A nanobody against a bacterial calcineurin-like phosphoesterase

The chemical problem at this site is how to grip a surface that is mostly polar. Acidic side chains and lysines are spread over helices and loops, with exposed backbone and a few hydrophobic residues among them, and any polar group that a binder buries needs a partner to replace the water it loses. The target is a bacterial calcineurin-like phosphoesterase domain-containing protein, and the binder is a nanobody. All the structures and binding effects here are computed rather than measured, so they may be mistaken.

The target sequence is: MQTNIFFTADHHFDHANIIKFSERPFESMEEMHEELIKRWNEKIGKDDTVYHLGDVSLGKPDFTKEILDRLNGKIHLIKGNHEYSSLRVPERFEWIKDYHELYVEDESHKMGKQKIMLFHYAMRTWNGSHHGTWQLYGHSHGTLSDDEMSLSIDVGVDCHNFYPVSYEEIKELMKKKKWTPPFAPRN

The starting nanobody is: EVQLVESGGGLVQAGGSLRLSCAASGSTSDLLLSRWYRQAPGKQRELVASISVFGYTAYVDSVKGRFTISRDNAENTLYLQMNSLKPEDTAVYYCWDKPLSGSGEDYWGQGTQVTVSS

Backbone model:
């Protein structure tokens, strides 16, 4: 059975300075908000599953609720370091956690499931990293380089032209990584 | 290591068209994001257009409808089709690539001059 699962992070709604700090290609905060919402809804349907890895909004709770009500999908939040207002509108989220170990059904995977660690920050190592478990993170706005040998990807909007990234798209990126198990083949 | 080389710049009359190319040496599909920037004399470098590895595009308002960013993955080449050119499009155009993995630096090309005469 296919699941429409998406990952994203670091929208920074109501944060005008992020445009300059992260060199976002928007002329105003209002333009940024509309483009972020548009791109989210272009890929994510009302019944799709979304994991947001944090830093949703720096705005007040009423503003954040208004924005969140315009977004499609069943949203699961991993808390970032700028989460004050999201925590005040918890009803929009299926859950809010600091960390989550996700399993995605995937018939192409040897074990039938892909394990994914979800955290706002990039971990140096994580549960199952030596066994092909992925980590997804945000926070860094594209300024942190991933080791090409590591199954680790920044899903923040700054890295993906402000679009959410599907599970299948993440899988394609992970296949390009040069990760190998820590133990060499018998030869 | 990726090396980026732009080409296709030149002098063109207002209303004309140019197609910029950016070739990446030795590279495959190891990129997350590619962009075109431009810098006019005495001004700061500004974003023009960007394209993700999955083909999602974005444009600054001043070029929407006139410029098209695209990428040929088989040739590892980034393009910018520039139509209905205006004198204010005059600038040095730079390509930029953000790798999926690496030592932490984004790659810049050396730039190509575009001059639009009135």
């Amino acid at each position: 059975m296919q699941t429409n699962i998406f990952f994203t992070a670091d929208h920074h709604f109501d944060h005008a300075n992020i445009i300059k700090f992260s060199e976002r290609p928007f002329e105003s905060m209002e333009e940024m908000h509309e483009e972020l919402i548009k791109r989210w809804n272009e890929k994510i349907g009302k019944d799709d599953t979304v994991y947001h890895l944090g830093d949703v909004s720096l705005g007040k709770p009423d503003f954040t609720k208004e924005i969140l009500d315009r977004l499609n999908g069943k949203i699961h939040l991993i808390k970032g370091n700028h989460e004050y207002s999201s925590l005040r509108v918890p009803e929009r989220f299926e859950w809010i956690k600091d960390y989550h170990e996700l399993y995605v059904e995937d018939e192409s995977h040897k074990m039938g499931k892909q394990k994914i660690m979800l955290f706002h920050y990039a971990m140096r190592t994580w549960n199952g990293s030596h066994h092909g478990t992925w980590q997804l993170y945000g926070h860094s706005h594209g300024t942190l380089s991933d080791d090409e040998m590591s199954l680790s990807i920044d899903v923040g909007v700054d890295c993906h032209n402000f679009y959410p990234v599907s599970y299948e798209e993440i899988k394609e990126l992970m296949k390009k990584k040069k990760w190998t198990p820590p133990f060499a083949p018998r030869n | 290591e990726v090396q980026l080389v732009e080409s296709g710049g030149g002098l063109v009359q207002a209303g004309g068209s140019l197609r910029l190319s950016c070739a990446a040496s030795g590279s495959t599909s190891d990129l997350l994001l590619s962009r075109w920037y431009r810098q006019a004399p005495g001004k700061q470098r500004e974003l023009v257009a960007s394209i993700s590895v999955f083909g999602y595009t974005a444009y600054v308002d001043s070029v929407k409808g006139r410029f098209t960013i695209s990428r040929d993955n088989a040739e590892n080449t980034l393009y910018l089709q520039m139509n209905s050119l205006k004198p204010e499009d005059t600038a040095v155009y730079y390509c930029w690539d953000k790798p999926l993995s690496g030592s932490g630096e984004d790659y810049w090309g050396q730039g190509t001059q575009v001059t639009v005469s009135s």

Residues are numbered sequentially along each chain, with no antibody numbering scheme. In the starting model, CDR2 lays Phe54 against the target's Glu169, Glu172 and Leu173, with Tyr56 nearby. From CDR1, Leu32 also meets the target's Leu173, and Leu33 rests on its Asn161. CDR3 runs along the target loop from Gly142 to Glu148 and reaches Lys176 and Lys177. This nanobody is the first working design, and each variant is made from the working design of the moment and compared with it.

We begin in CDR3 with Ser103Arg, which ranks about the same. The serine only grazes the target's Ser145, and the arginine does no more. The added length and charge apparently find no partner, and the working design keeps its serine.

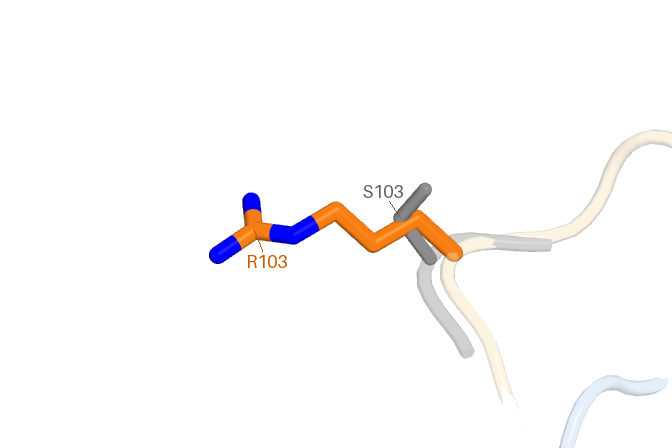
Ser103Arg is shown with the old side chain in gray and the new one in orange; target residues, blue in these close-ups, are too distant to be drawn here. Only one of the repeated predictions is pictured each time, with dashes for its possible hydrogen bonds; the description keeps to bonds found in a majority of the models.

With Tyr56Phe, in CDR2, predicted affinity falls. The tyrosine lies against the target's Lys43 and Tyr163, hydrogen bonds through its backbone to Asn161, and offers its hydroxyl to Glu169. Phenylalanine preserves everything except the bond to Glu169, which suggests that the hydroxyl makes a real contribution. Tyr56 stays.

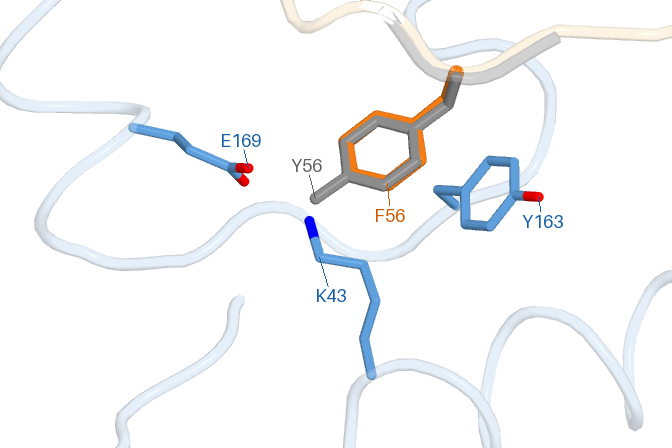
Tyr56Phe is shown with the target's Lys43, Tyr163 and Glu169.

The double swap Leu33Asp + Ser103Pro ranks far worse. Beforehand, Leu33 rests on the target's Asn161 and Ser103 brushes its Ser145; afterwards, the nanobody cannot be placed reliably, so there are no new contacts to read. A carboxylate near the target's Asp158 could be unfavorable, and proline could distort CDR3, but the variant does not separate the two effects. Neither swap is kept.

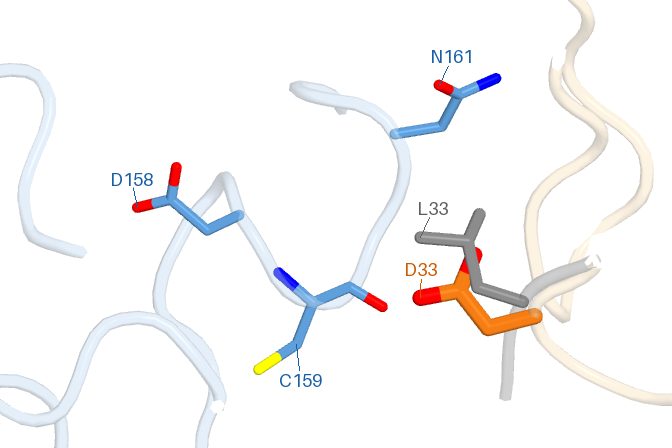
Leu33Asp, with the variant laid onto the earlier design's pose, is shown beside the target's Asp158, Cys159 and Asn161.

Ser101Asp is predicted to bind much more weakly. The CDR3 serine sits against the target's Glu148 and hydrogen bonds to Lys177, whereas the aspartate variant has no dependable binding geometry. Although the lysine might seem a natural partner, the target presents Asp146, Asp147 and Glu148 in a row here, and repulsion from that run probably dominates. The swap is dropped.

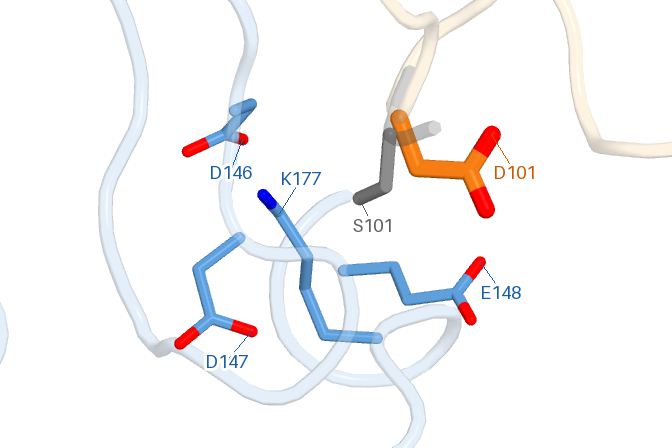
Ser101Asp is shown with the target's Asp146, Asp147, Glu148 and Lys177.

Back in CDR2, Tyr56Gly is far inferior by the score. Glycine has no ring to cover the target's Lys43 and Tyr163 and no hydroxyl for Glu169, and the modelled complex becomes uncertain. The penalty is larger than with phenylalanine, implying that the body of the side chain matters as well as its tip, though a more flexible backbone may contribute. The starting nanobody remains the working design.

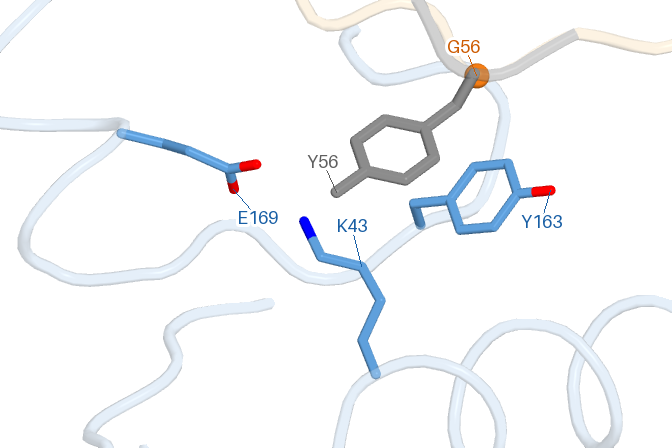
Tyr56Gly is shown beside Lys43, Tyr163 and Glu169 of the target.

Predicted affinity rises with Asp30Glu + Ser101Tyr. In CDR1, Asp30 hardly reaches the target's Lys176, while the longer glutamate settles against it. At position 101, tyrosine gives up the serine's hydrogen bond to the target's Lys177 and instead lies against both Glu148 and Lys177. The nanobody's Leu100 meanwhile loses its contact with Lys176. An aromatic ring can cover the methylene groups of long charged residues while leaving their tips in water, which may help here, but this variant alone cannot divide the credit. Both swaps enter the working design.

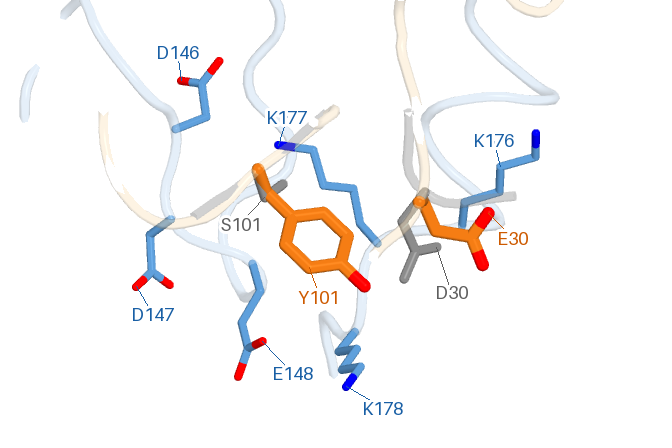
Ser101Tyr and Asp30Glu are shown with the target's Asp146, Asp147, Glu148, Lys176, Lys177 and Lys178.

Ser52Thr + Tyr56Glu leaves the ranking essentially unchanged. Threonine makes fuller contact with the target's Asn161 than the serine does. Glu56 retains the packing against the target's Lys43 and Tyr163 and the backbone bond to Asn161, and it forms a salt bridge with Lys43, but it trades the hydrogen bond to Glu169 for a close approach of like charges. Gains and losses plausibly cancel, although we cannot tell whether glutamate would be tolerated without the threonine. The working design keeps Ser52 and Tyr56.

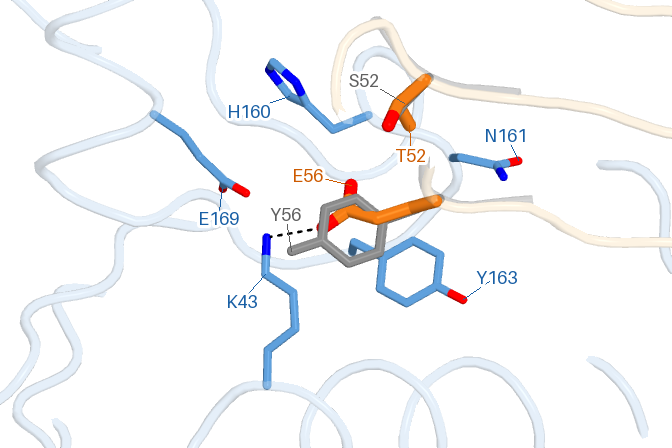
Tyr56Glu and Ser52Thr are shown with the target's Lys43, His160, Asn161, Tyr163 and Glu169.

For Phe54Asn, predicted affinity is much lower. The phenylalanine spreads across a helical face of the target, touching Glu169, Glu172 and Leu173, and with asparagine no convincing complex emerges. A small amide is presumably a poor substitute for a broad nonpolar ring over the leucine and the glutamate stems. Phe54 is retained.

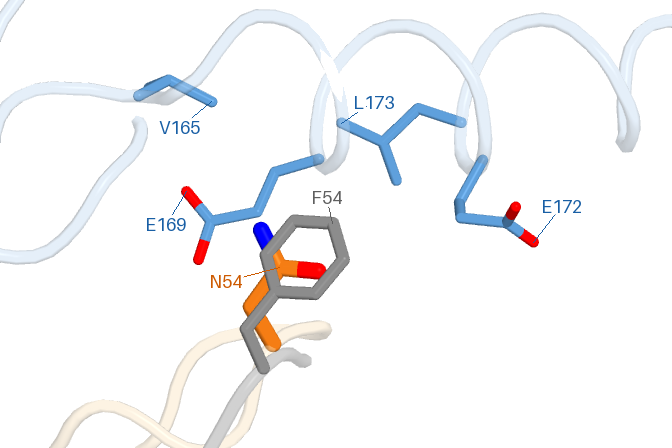
Phe54Asn is shown with the target's Val165, Glu169, Glu172 and Leu173.

Leu33Tyr, in CDR1, ranks far worse. Leucine fits against the target's Asn161, but the placement of the tyrosine variant is too uncertain to interpret. The ring may simply be too large for the space. Together with the earlier aspartate, which came with a second swap, this hints at a position suited to a moderately sized hydrophobic residue. The leucine stays.

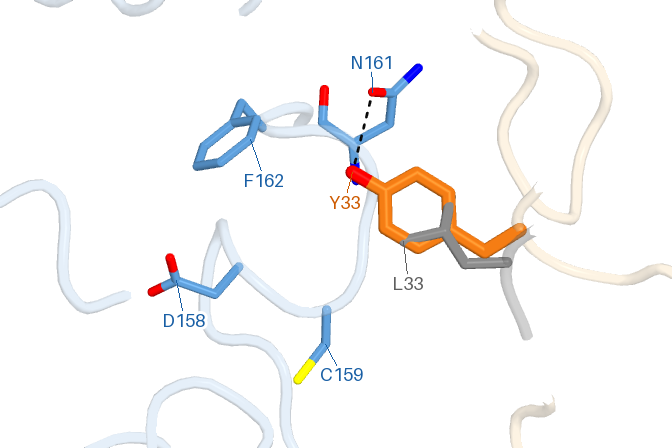
Leu33Tyr is shown beside the target's Asp158, Cys159, Asn161 and Phe162.

Predicted affinity falls steeply with Leu100Asp. In the working design, this CDR3 leucine contacts the target's Leu173 and Lys177; the variant yields no trustworthy pose. Aspartate removes nonpolar surface and brings negative charge near the target's Asp146, and either could be costly. As at position 101, a nearby lysine does not appear to be enough to make an acid welcome, and the swap is discarded.

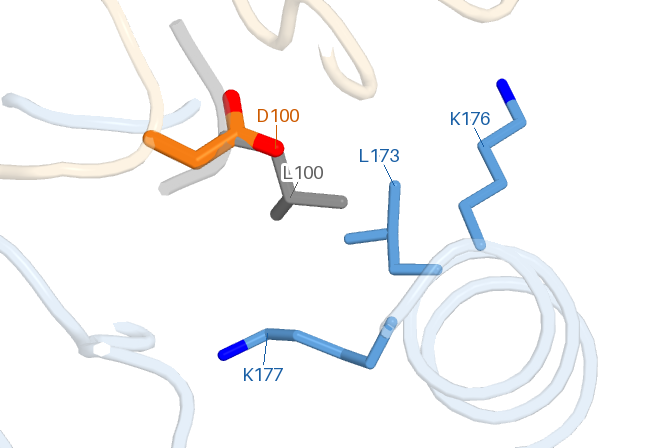
Leu100Asp, with the variant superimposed on the earlier design's pose, is shown with the target's Leu173, Lys176 and Lys177.

The Leu32Phe variant is predicted to bind more tightly. In the working design, leucine touches the target's Cys159, His160 and Leu173, and phenylalanine keeps only His160 and Leu173, so the local contacts do not explain the gain. There are changes farther away, however. The nanobody's Arg35 comes against the target's Pro25, Thr57 gains a backbone hydrogen bond to the target's Tyr163, and Asp61 no longer sits close to the target's Glu31. On the other side of the ledger, the nanobody's Lys64 approaches the target's Lys38, and Glu30 and Leu100 lose their packing against Lys176 and Leu173, respectively. The ring may seat the whole nanobody a little differently. Phe32 joins the working design.

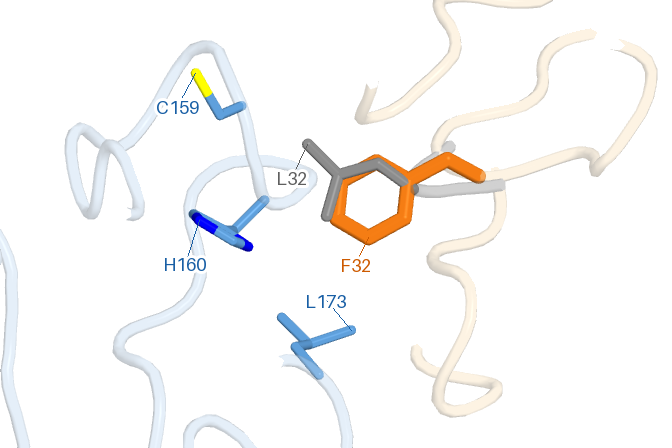
Leu32Phe is shown with the target's Cys159, His160 and Leu173.

Tyr101Ser, which restores the starting residue, is inferior by the score. In the current model the tyrosine lies against the target's Asp147 and Glu148, while serine makes only glancing contact with Asp146 and Glu148. Because the nanobody's Glu30 is still present, this variant isolates position 101 and shows that the tyrosine helps in its own right, probably by reaching across the acidic loop. Tyr101 is kept.

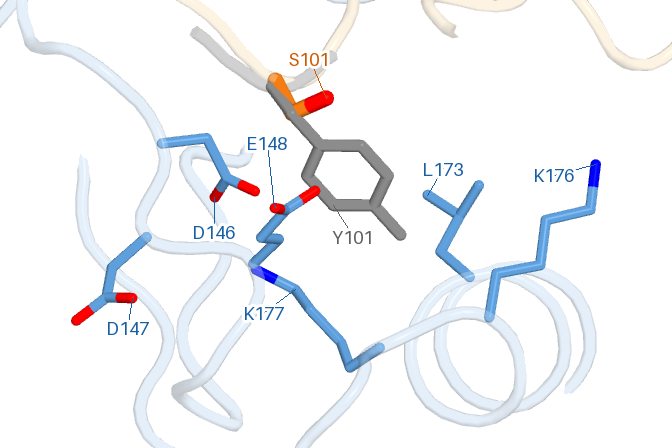
Tyr101Ser is shown with the target's Asp146, Asp147, Glu148, Leu173, Lys176 and Lys177.

Next door, Leu100His ranks better. By now the leucine is only loosely in touch with the target's Asp146 and Leu173. Histidine lies against Asp146 and hydrogen bonds to it both through its side chain and backbone to backbone. The nanobody's Gly102 gives up its own backbone bond to Asp146, Gly104 gains one to the target's Ser145, and Glu30 loses a salt bridge with the target's Lys176. The likely benefit is that an underused hydrophobic residue becomes a partner for the carboxylate, which would also fit the poor showing of aspartate here. His100 is carried forward.

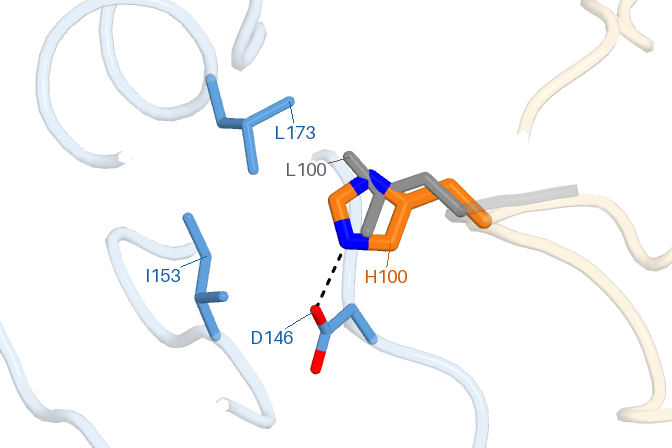
Leu100His is shown beside the target's Asp146, Ile153 and Leu173.

Further along CDR3, Gly104Leu lowers predicted affinity. Glycine makes a backbone hydrogen bond to the target's Ser145. Leucine loses that bond and lies against Leu144 and Ser145, while the nanobody's Ser103 picks up a backbone bond to Ser145. The added contact evidently does not compensate, perhaps because the loop prefers a conformation that glycine adopts most easily. The swap is set aside.

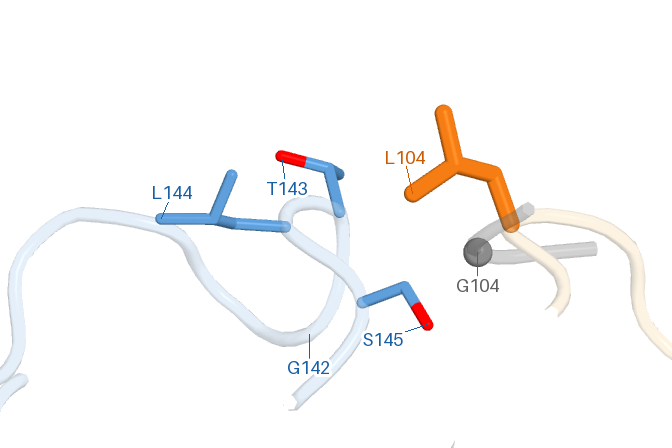
Gly104Leu is shown with the target's Gly142, Thr143, Leu144 and Ser145.

At the same position, Gly104Glu is predicted to bind more weakly. The backbone bond to the target's Ser145 is lost again, and glutamate merely skims Thr143 and Ser145. Since a hydrophobic and a charged residue both lose ground, the difficulty probably lies in accommodating a sizeable side chain at all. Gly104 remains.

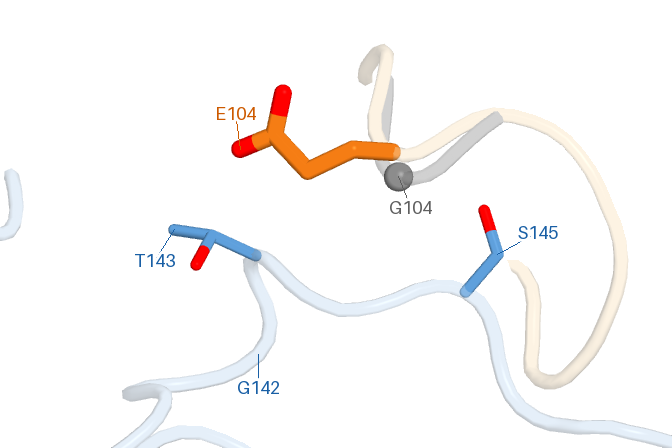
Gly104Glu is shown with the target's Gly142, Thr143 and Ser145.

With Tyr101Arg, predicted affinity holds about level. The tyrosine now spans the target's Asp146, Asp147, Glu148 and Lys177. Arginine contacts Asp146 and Glu148 and forms salt bridges with both, but it puts positive charge near Lys177, and the nanobody's His100 loses its side-chain bond to Asp146. Charge pairing seems to repay roughly what it costs, and the working design keeps tyrosine.

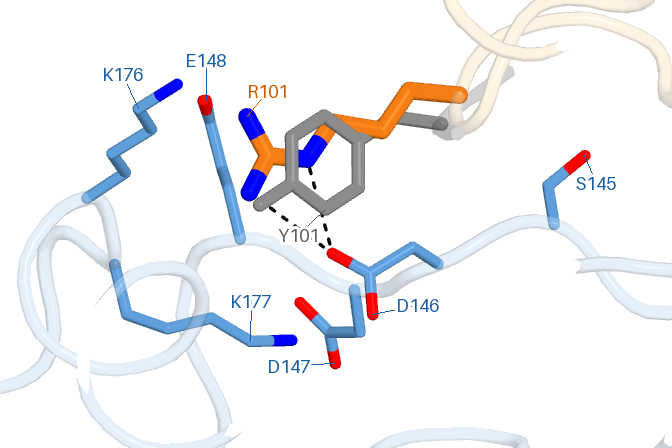
Tyr101Arg is shown with the target's Ser145, Asp146, Asp147, Glu148, Lys176 and Lys177.

Val53Ala, in CDR2, makes no appreciable difference to the ranking. Valine is at the edge of contact with the target's Leu173, and alanine has no consistent partner. Elsewhere, the nanobody's Glu30 regains its salt bridge with the target's Lys176, and Tyr56 loses its packing against Glu169. The valine appears to contribute little, but the swap brings no gain and is not adopted.

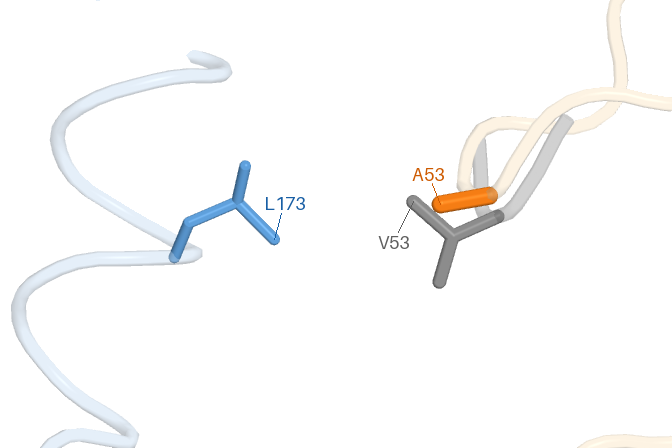
Val53Ala is shown beside the target's Leu173.

The best design overall carries Asp30Glu + Leu32Phe + Leu100His + Ser101Tyr. It ranks far better than the starting nanobody, and its interface is predicted with confidence.

Its sequence is: EVQLVESGGGLVQAGGSLRLSCAASGSTSELFLSRWYRQAPGKQRELVASISVFGYTAYVDSVKGRFTISRDNAENTLYLQMNSLKPEDTAVYYCWDKPHYGSGEDYWGQGTQVTVSS

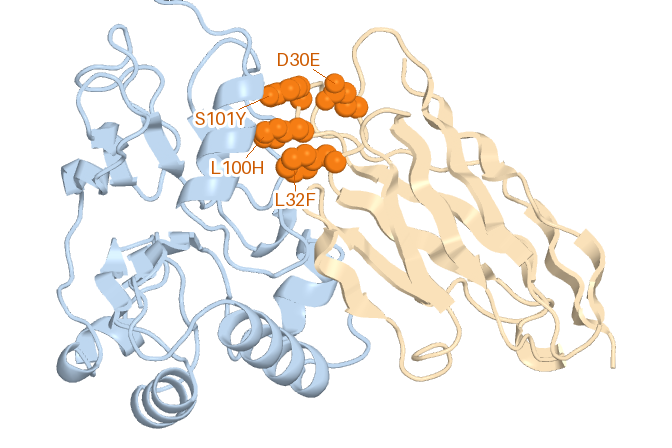
The whole final complex is shown with the target in pale blue, the nanobody in pale orange and the side chains that differ from the start as orange spheres.

Against this target, the predictions favor broad side chains laid over the surface, combined with well-placed hydrogen bonds. In CDR1 and CDR2, that means phenylalanines at 32 and 54 around the target's Leu173, leucine at 33 against its Asn161, and tyrosine at 56, where the ring covers the target's Lys43 and Tyr163 and the hydroxyl reaches Glu169. In CDR3, they favor histidine at 100 to hydrogen bond with the target's Asp146, a large residue such as tyrosine or arginine at 101 to span the acidic loop, and glycine at 104 for the backbone bond to Ser145. Nanobody positions 53 and 103 tolerate the single swaps tried, and the separate value of Glu30 is untested.

The predictions argue against aspartate at 100 or 101, a small residue at 54 or 56, tyrosine at 33 and bulk at 104. They also give little reason to chase salt bridges for their own sake: opposite charges sit so close together on this target that a side chain pairing with one can easily end up beside another that repels it.